Mutating an antibody Fv against a Flammeovirga yaeyamensis CBM-cenC domain-containing protein

The starting design is an antibody Fv modelled against a CBM-cenC domain-containing protein from Flammeovirga yaeyamensis, with its heavy chain (HC) lying mainly across the target's strands and its light chain (LC) meeting target loops. All structures and effects on binding described here are computational predictions, not measurements.

Target sequence, possibly one domain of the protein: MGDWETTGKVKLMTKKGSFDGQNHIKLSPNSEATISKTIKLKPNTTYILSAYARLPNSDGKTIYENGWLGVKNYGAGQQPIIKYFKNDWYRQSILFTTGSNANKTLVYFTNKWKKHEVRVDHFELIESPSLKDSSI

Starting design: VH: EVQLVESGGGLVQPGGSLRLSCAASGFIVSLQIIHWVRQAPGKGLEWVASIFAYFGETSYADSVKGRFTISADTSKNTAYLQMNSLRAEDTAVYYCARTNLSIGGIGFDYWGQGTLVTVSS VL: DIQMTQSPSSLSASVGDRVTITCRASQSIGDDLAWYQQKPGKAPKLLIYSASTLFSGVPSRFSGSRSGTDFTLTISSLQPEDFATYYCQQTYNSGINGGTFGQGTKVEIK

Predicted structure:
Amino acid sequence: MGDWETTGKVKLMTKKGSFDGQNHIKLSPNSEATISKTIKLKPNTTYILSAYARLPNSDGKTIYENGWLGVKNYGAGQQPIIKYFKNDWYRQSILFTTGSNANKTLVYFTNKWKKHEVRVDHFELIESPSLKDSSI
Amino acid sequence: EVQLVESGGGLVQPGGSLRLSCAASGFIVSLQIIHWVRQAPGKGLEWVASIFAYFGETSYADSVKGRFTISADTSKNTAYLQMNSLRAEDTAVYYCARTNLSIGGIGFDYWGQGTLVTVSS
Amino acid sequence: DIQMTQSPSSLSASVGDRVTITCRASQSIGDDLAWYQQKPGKAPKLLIYSASTLFSGVPSRFSGSRSGTDFTLTISSLQPEDFATYYCQQTYNSGINGGTFGQGTKVEIK
């Protein structure tokens, strides 16, 4: 997990049940278990935040409390969140653009589910090319 | 200003092939999800295929799996639909559209004008 | 498969009328539903996403609501430019799958 911070009950899991055969993170229920990282990002720059997550106890048909991927403190007022709800590994992504001060950008994944675990893997933050450089 | 412009439609015989293009401006095509949606004459909308090119992810409707291939060329900011083994029931106007990942909601916020594909003897 | 059943298939209305169109999902999809307007010879235009969120630039006479698996598009006072075909789309098949459209509702001038 490197320099990632944790709150609540968070456990590094072995490759069994992982998305790509490597380790993954288990977030326990009912404590808003969170894995997060504070990152200095470039100002006025677009990034993609992406992760795979799985809700092992989800029936896939009922909307419950779930796993949340999010970003804040990137120099703009919005705090985008994307939610996971399937009992299969799948990717979700957030596209965001930093403001003039993104020195303490916080990226995070939180289990909002009171009854069951959420598993997360393959957490990525990627700098997007500029539209100017794409010759639009 | 976001724009999507389809091209490459035309008349083709059954069993033939055709490649559609979706040229994008005002956004980077590989960083959004691009969809192809078709509409047969007088009929409703049918999703066909999608691509998230940055991650190399694709998805297809069952009706076109194995026959159609969606792709993108980032250097041209363009998505493509390669259609092989065409059938009469593939006759439709083909639209490209995008899901905007920046708003956190799901919906196709911009569509092209459409390009007509006619499959007939 | 998630099936979307729209009703009615068509309706006739006058300028100024309140119009409602219903879309029913075959299972729970939460708020993952979009509404589109399409005029003859034109591409669809997004009206509403997330069941009730109005897309930028869409007039406030359009609104969306949900009750369980039933979704409603309402036009509070029909205008001449609102005569069109309307589609719902379930977007619950998250990831990159484009989901399923309803069969459409044609709104015609009386």

Numbering is sequential along each chain, and residues without an HC or LC label belong to the target. In CDR-H2, HC F55 rests against I48, S50, R91 and I126, HC F52 against S93, and HC Y54 against I126, while HC E57 forms a salt bridge with R91. HC I28 and HC L31 of CDR-H1 reach the stretch from S128 to L131, and HC L101 of CDR-H3 meets L95. LC Y92 of CDR-L3 contacts G60, I63 and F85.

(1) The first step, HC L31F/F55I, replaces a leucine touching I48 and S128 and the ring lying on I48, S50, R91 and I126. Predicted affinity falls sharply, and the variant cannot be placed reliably. Isoleucine may cover this surface less well than a flat ring, though the two mutations are not separated.

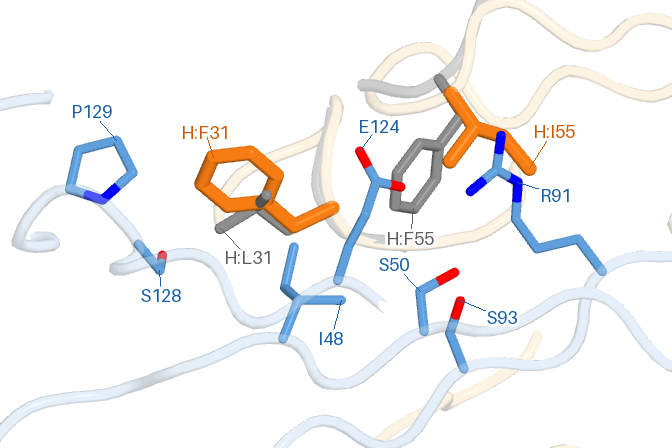
HC L31F/F55I laid onto the earlier pose, with old side chains gray, new ones orange, and target residues including I48, R91 and S128 blue. These views use one predicted model apiece and draw its polar contacts as dashes; a bond that most other predictions lack is treated as absent in the text.

(2) HC L31K puts a charge in place of that same leucine, while LC G95P stiffens CDR-L3 where glycine grazes Y90, R91 and Q92. The pair is predicted to be strongly deleterious. No dependable pose emerges, so a charge near hydrophobic I48 and a constrained backbone both remain possible causes.

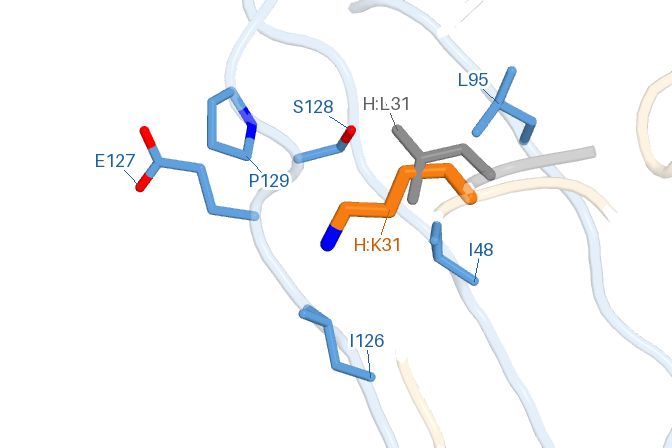
HC L31K near I48, L95, S128 and P129.

(3) LC G95D introduces an acid at the glycine bordering Y90, R91 and Q92. Computed binding is essentially unchanged, and the starting sequence remains the working design. The aspartate forms a salt bridge with K86, but HC E57 loses its hydrogen bond to Y52, perhaps offsetting any gain.

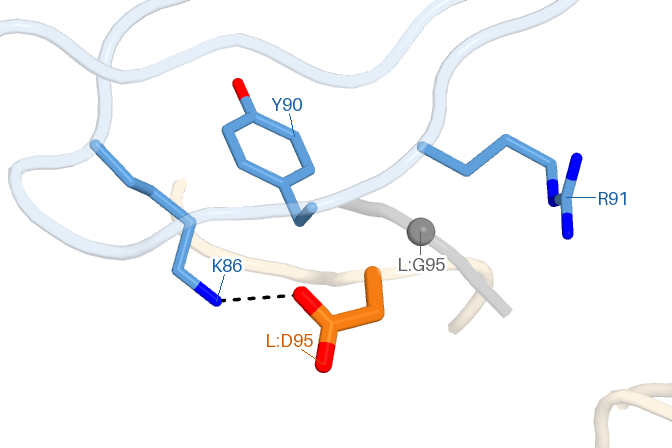
LC G95D with K86, Y90 and R91.

(4) HC F55L alone exchanges the ring on I48, S50, R91 and I126 for a branched aliphatic group. The variant underperforms badly in silico and has no reliable placement. Hydrophobicity by itself seems insufficient here, and the size or flatness of the ring probably matters.

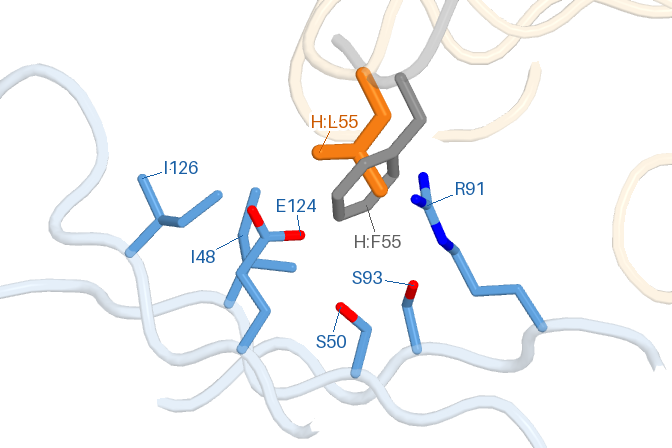
HC F55L among I48, S50, R91 and I126.

(5) LC S28Y/N97E alters a CDR-L1 serine that brushes K61 and I63 and a CDR-L3 asparagine with no lasting target contact. Predicted affinity rises, and both mutations enter the working design. LC Y28 packs against I63, which LC Y92 releases, and the LC G95 backbone gains a hydrogen bond to Q92. Since LC E97 finds no steady partner, the tyrosine is the likelier contributor, although it is not tested alone.

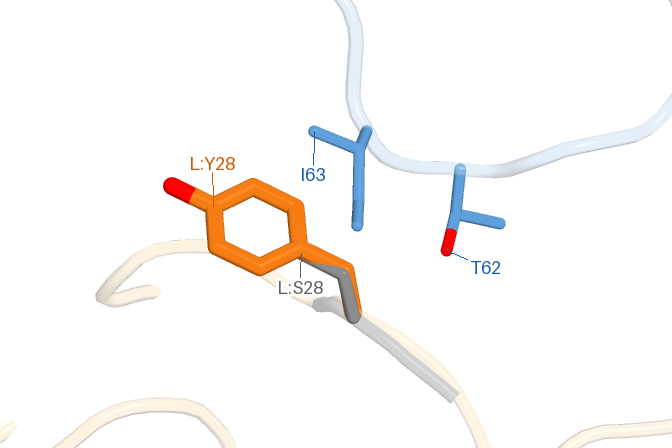
LC S28Y beside T62 and I63, with the old binder laid onto the new pose.

(6) HC G104V adds a side chain where CDR-H3 only skims I81 and I82. The mutation is predicted to be beneficial and is kept. Valine nestles against both isoleucines, and this nonpolar burial apparently outweighs the contacts lost between HC L31 and I48, LC S94 and F85, and LC G95 and Q92.

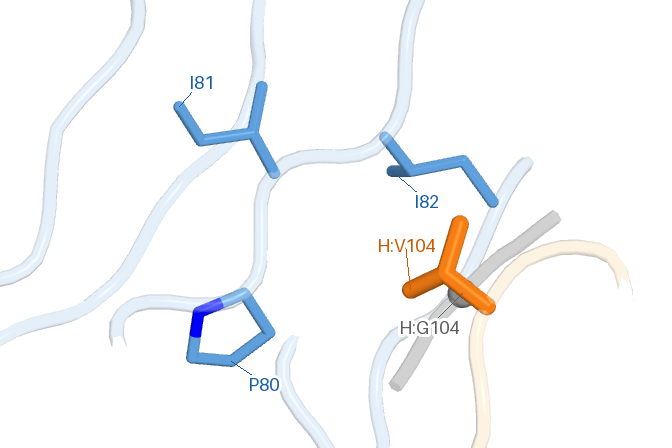
HC G104V with P80, I81 and I82.

(7) HC F55Y adds a hydroxyl to the ring on I48, S50, R91 and I126. LC Y28W enlarges a residue that touches I63 and now shares a backbone hydrogen bond with K61. The combination is predicted to be neutral and is not retained. HC Y55 trades I48 and I126 for a hydrogen bond to E124, while LC W28 lies against T62 and I63 without the K61 bond. Both sites appear to accept another aromatic residue.

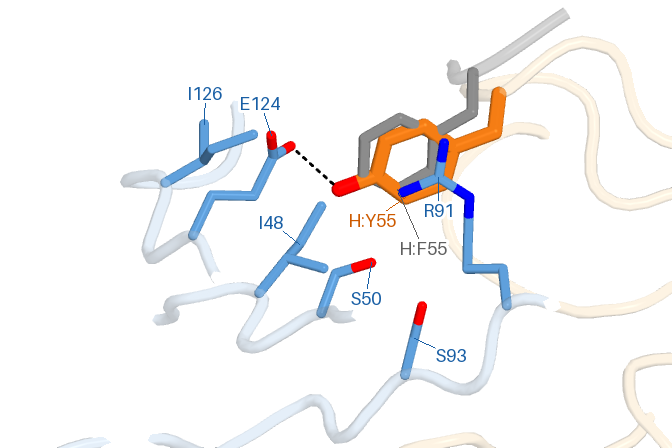
HC F55Y with I48, S50, R91, E124 and I126.

(8) HC Y54W/V104M enlarges the tyrosine on I126 and the valine on I81 and I82. Computed binding goes down, so the working design stands. Tryptophan adds I48 and P129 to its partners and methionine adds I94, but the hydrogen bond from HC E57 to Y52 disappears. The extra bulk may disturb the surrounding fit even as it widens contact.

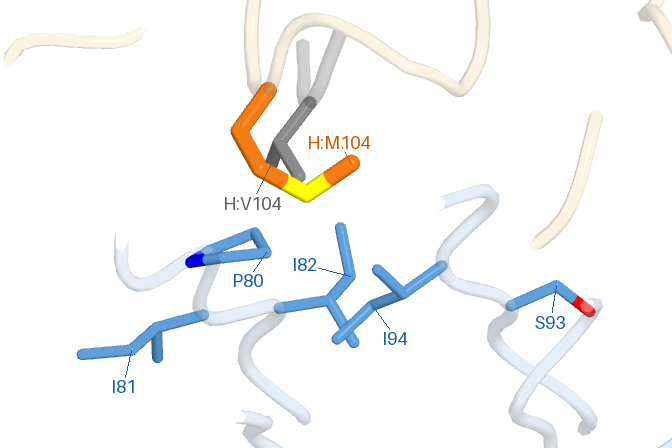
HC V104M with I81, I82 and I94.

(9) HC G26M changes a CDR-H1 glycine lacking stable contact, and LC Y28L replaces the tyrosine engaged with K61 and I63. Predicted affinity holds roughly level, and neither is carried forward. Methionine only grazes L131, and leucine only grazes K61. That the aromatic contact can go at little apparent cost cautions against crediting step 5 wholly to it.

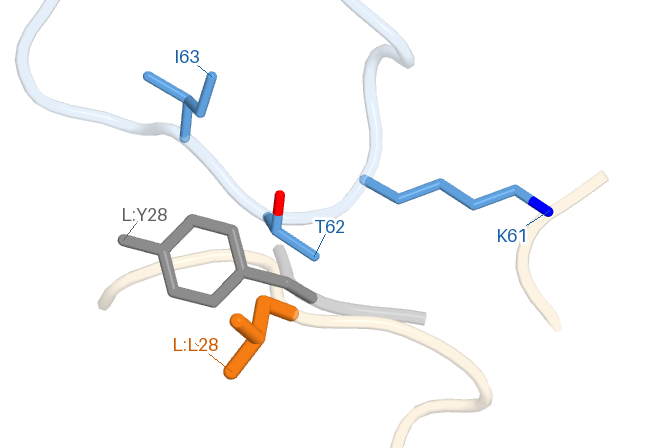
LC Y28L near K61, T62 and I63.

(10) HC L31W replaces the leucine now resting on S128 and P129, and LC Y28R replaces the tyrosine at K61 and I63. In silico the variant about matches the working design, which is retained. Tryptophan keeps both partners and reaches I48, while arginine lies along I63 without the K61 bond. Bulk thus seems tolerable at HC position 31, pointing to HC F55I as the likelier problem in step 1.

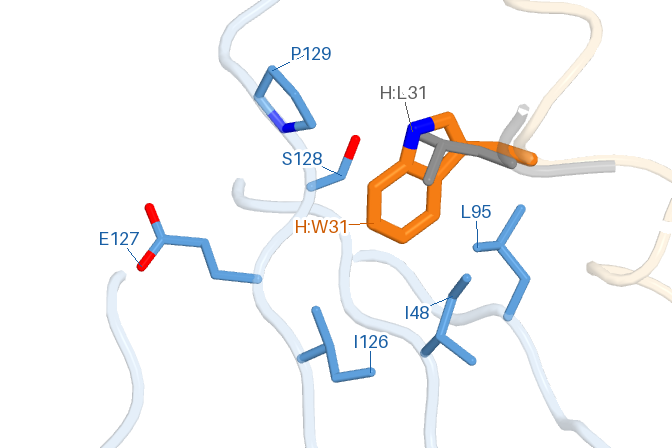
HC L31W with I48, S128 and P129.

(11) HC L101G/S102D alters two CDR-H3 residues at L95: the leucine bonds to it backbone to backbone, and the serine touches it lightly. Computed binding drops steeply, leaving no trustworthy pose. Glycine could loosen the backbone pairing, or aspartate could be costly beside a nonpolar residue.

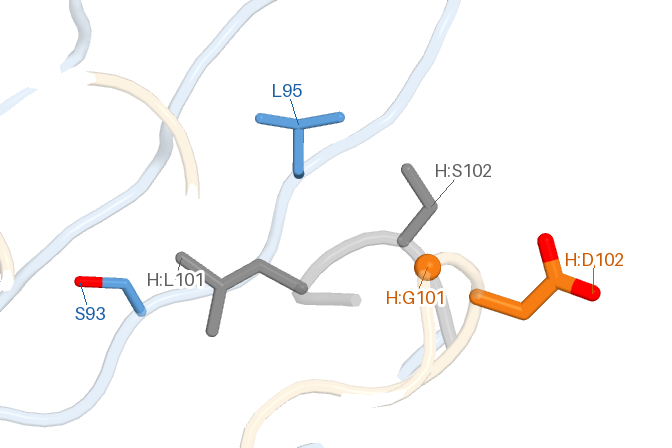
HC L101G/S102D laid onto the earlier pose, beside S93 and L95.

(12) HC F27V/E57Q shrinks a CDR-H1 ring at the edge of L131 and neutralizes the glutamate paired with R91 and hydrogen bonded to Y52. This variant outperforms the working design in silico and replaces it. HC Q57 gives up the salt bridge and the Y52 bond, but still lies against R91 and hydrogen bonds to its backbone. HC V27 brushes L131 and I136, and HC L101 regains packing with L95. A neutral amide may be cheaper to bury than a charge, though either mutation could be responsible.

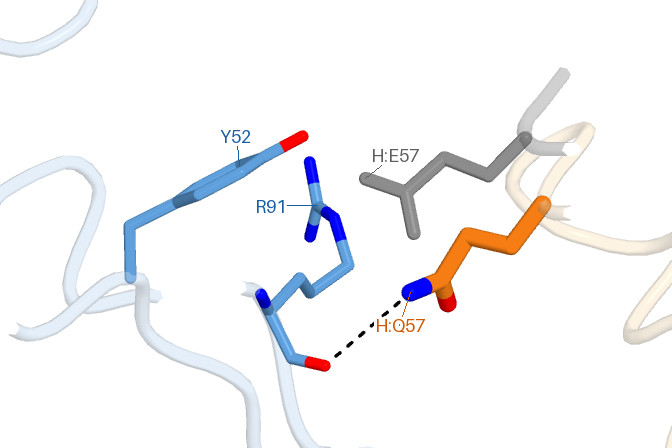
HC E57Q with Y52 and R91.

(13) HC Y54R and LC Y92F change tyrosines that now contact I48 and F85, respectively. Together they are predicted to be severely deleterious. Yet arginine retains I48, phenylalanine keeps F85 and adds K61 and I63, and HC L31 regains I48. These contacts do not explain the loss, although a charge beside I48 is a plausible liability.

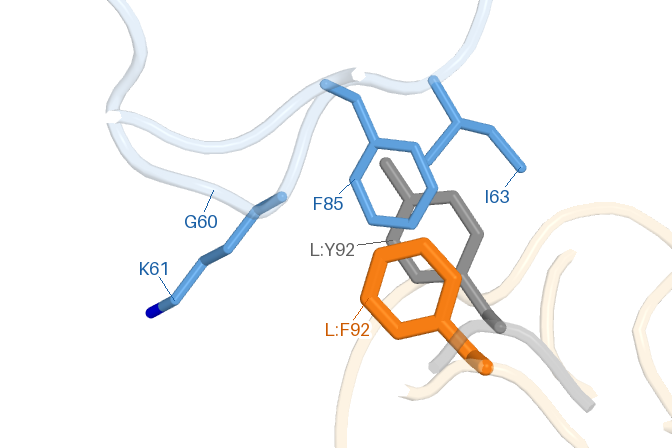
LC Y92F with G60, K61, I63 and F85.

(14) HC L101F enlarges the leucine on L95, while LC Y92N removes the ring on F85. Predicted affinity falls a long way, and the pose shifts. HC F101 spreads over S93, I94 and L95 but loses the backbone hydrogen bond, and LC N92 moves to I63. LC N93 gains a backbone bond with K83, and LC S94 leaves K86 and Y90 for F85 and Q92. The original residues may help hold the Fv in register.

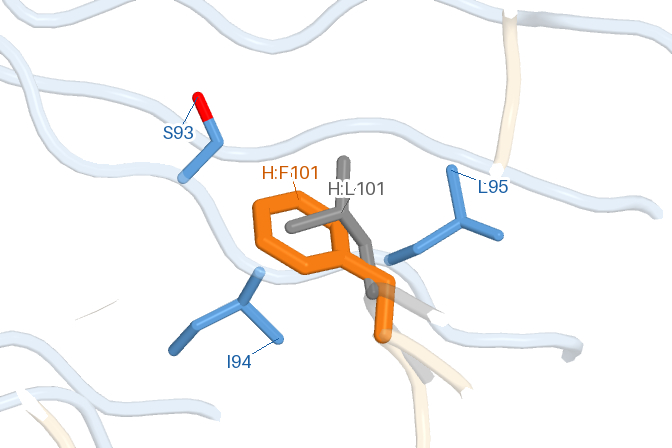
HC L101F with S93, I94 and L95.

(15) HC I103L swaps isomers at a CDR-H3 position with no persistent target contact. The variant underperforms in silico. Leucine likewise finds no partner, but neighbouring HC V104 loses I81, suggesting an indirect effect through loop shape.

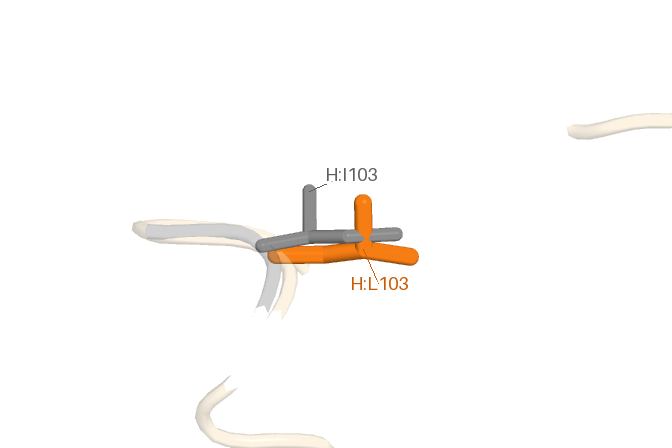
HC I103L, with no target residue near enough to be drawn.

(16) HC F55L/L101Y removes the ring on I48, S50, R91 and I126 and introduces one at the leucine paired with L95. Computed binding goes down drastically, and no reliable complex is obtained. Because HC F55L alone suffices for such a loss in step 4, the tyrosine's effect cannot be judged.

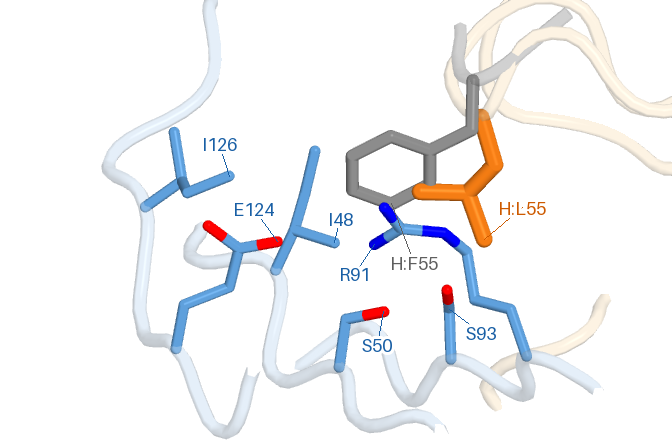
HC F55L laid onto the earlier pose, among I48, S50, R91 and I126.

The best design overall is that of step 12, which carries HC F27V/E57Q/G104V and LC S28Y/N97E. It far outperforms the start in silico, and its interface is modelled with confidence.

Final design: VH: EVQLVESGGGLVQPGGSLRLSCAASGVIVSLQIIHWVRQAPGKGLEWVASIFAYFGQTSYADSVKGRFTISADTSKNTAYLQMNSLRAEDTAVYYCARTNLSIVGIGFDYWGQGTLVTVSS VL: DIQMTQSPSSLSASVGDRVTITCRASQYIGDDLAWYQQKPGKAPKLLIYSASTLFSGVPSRFSGSRSGTDFTLTISSLQPEDFATYYCQQTYNSGIEGGTFGQGTKVEIK

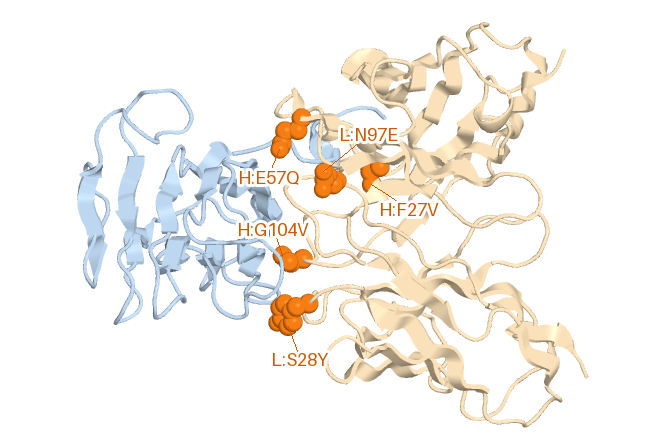
The final complex, with the target pale blue, the binder pale orange, and side chains that differ from the start as orange spheres.

Against this target, the predictions favor an aromatic ring at HC position 55, over I48, S50, R91 and I126, with phenylalanine retained and tyrosine apparently tolerated. They also favor a compact hydrophobic residue, valine, at HC position 104 against I81 and I82. Paired mutations give less direct support for leucine at HC position 101 with its backbone bonded to L95, glutamine at HC position 57 beside R91, and tyrosines at HC position 54 and LC position 92, on I48 and F85. Tyrosine at LC position 28 covers T62, I63 and Y64, although that site appears permissive.

The predictions disfavor aliphatic replacements for HC F55 and changes that unsettle HC residues 101 to 103. More tentatively, they disfavor positive charge near I48 and added bulk at HC positions 54 and 104 together. An extra salt bridge or a wider contact surface does not by itself raise predicted affinity.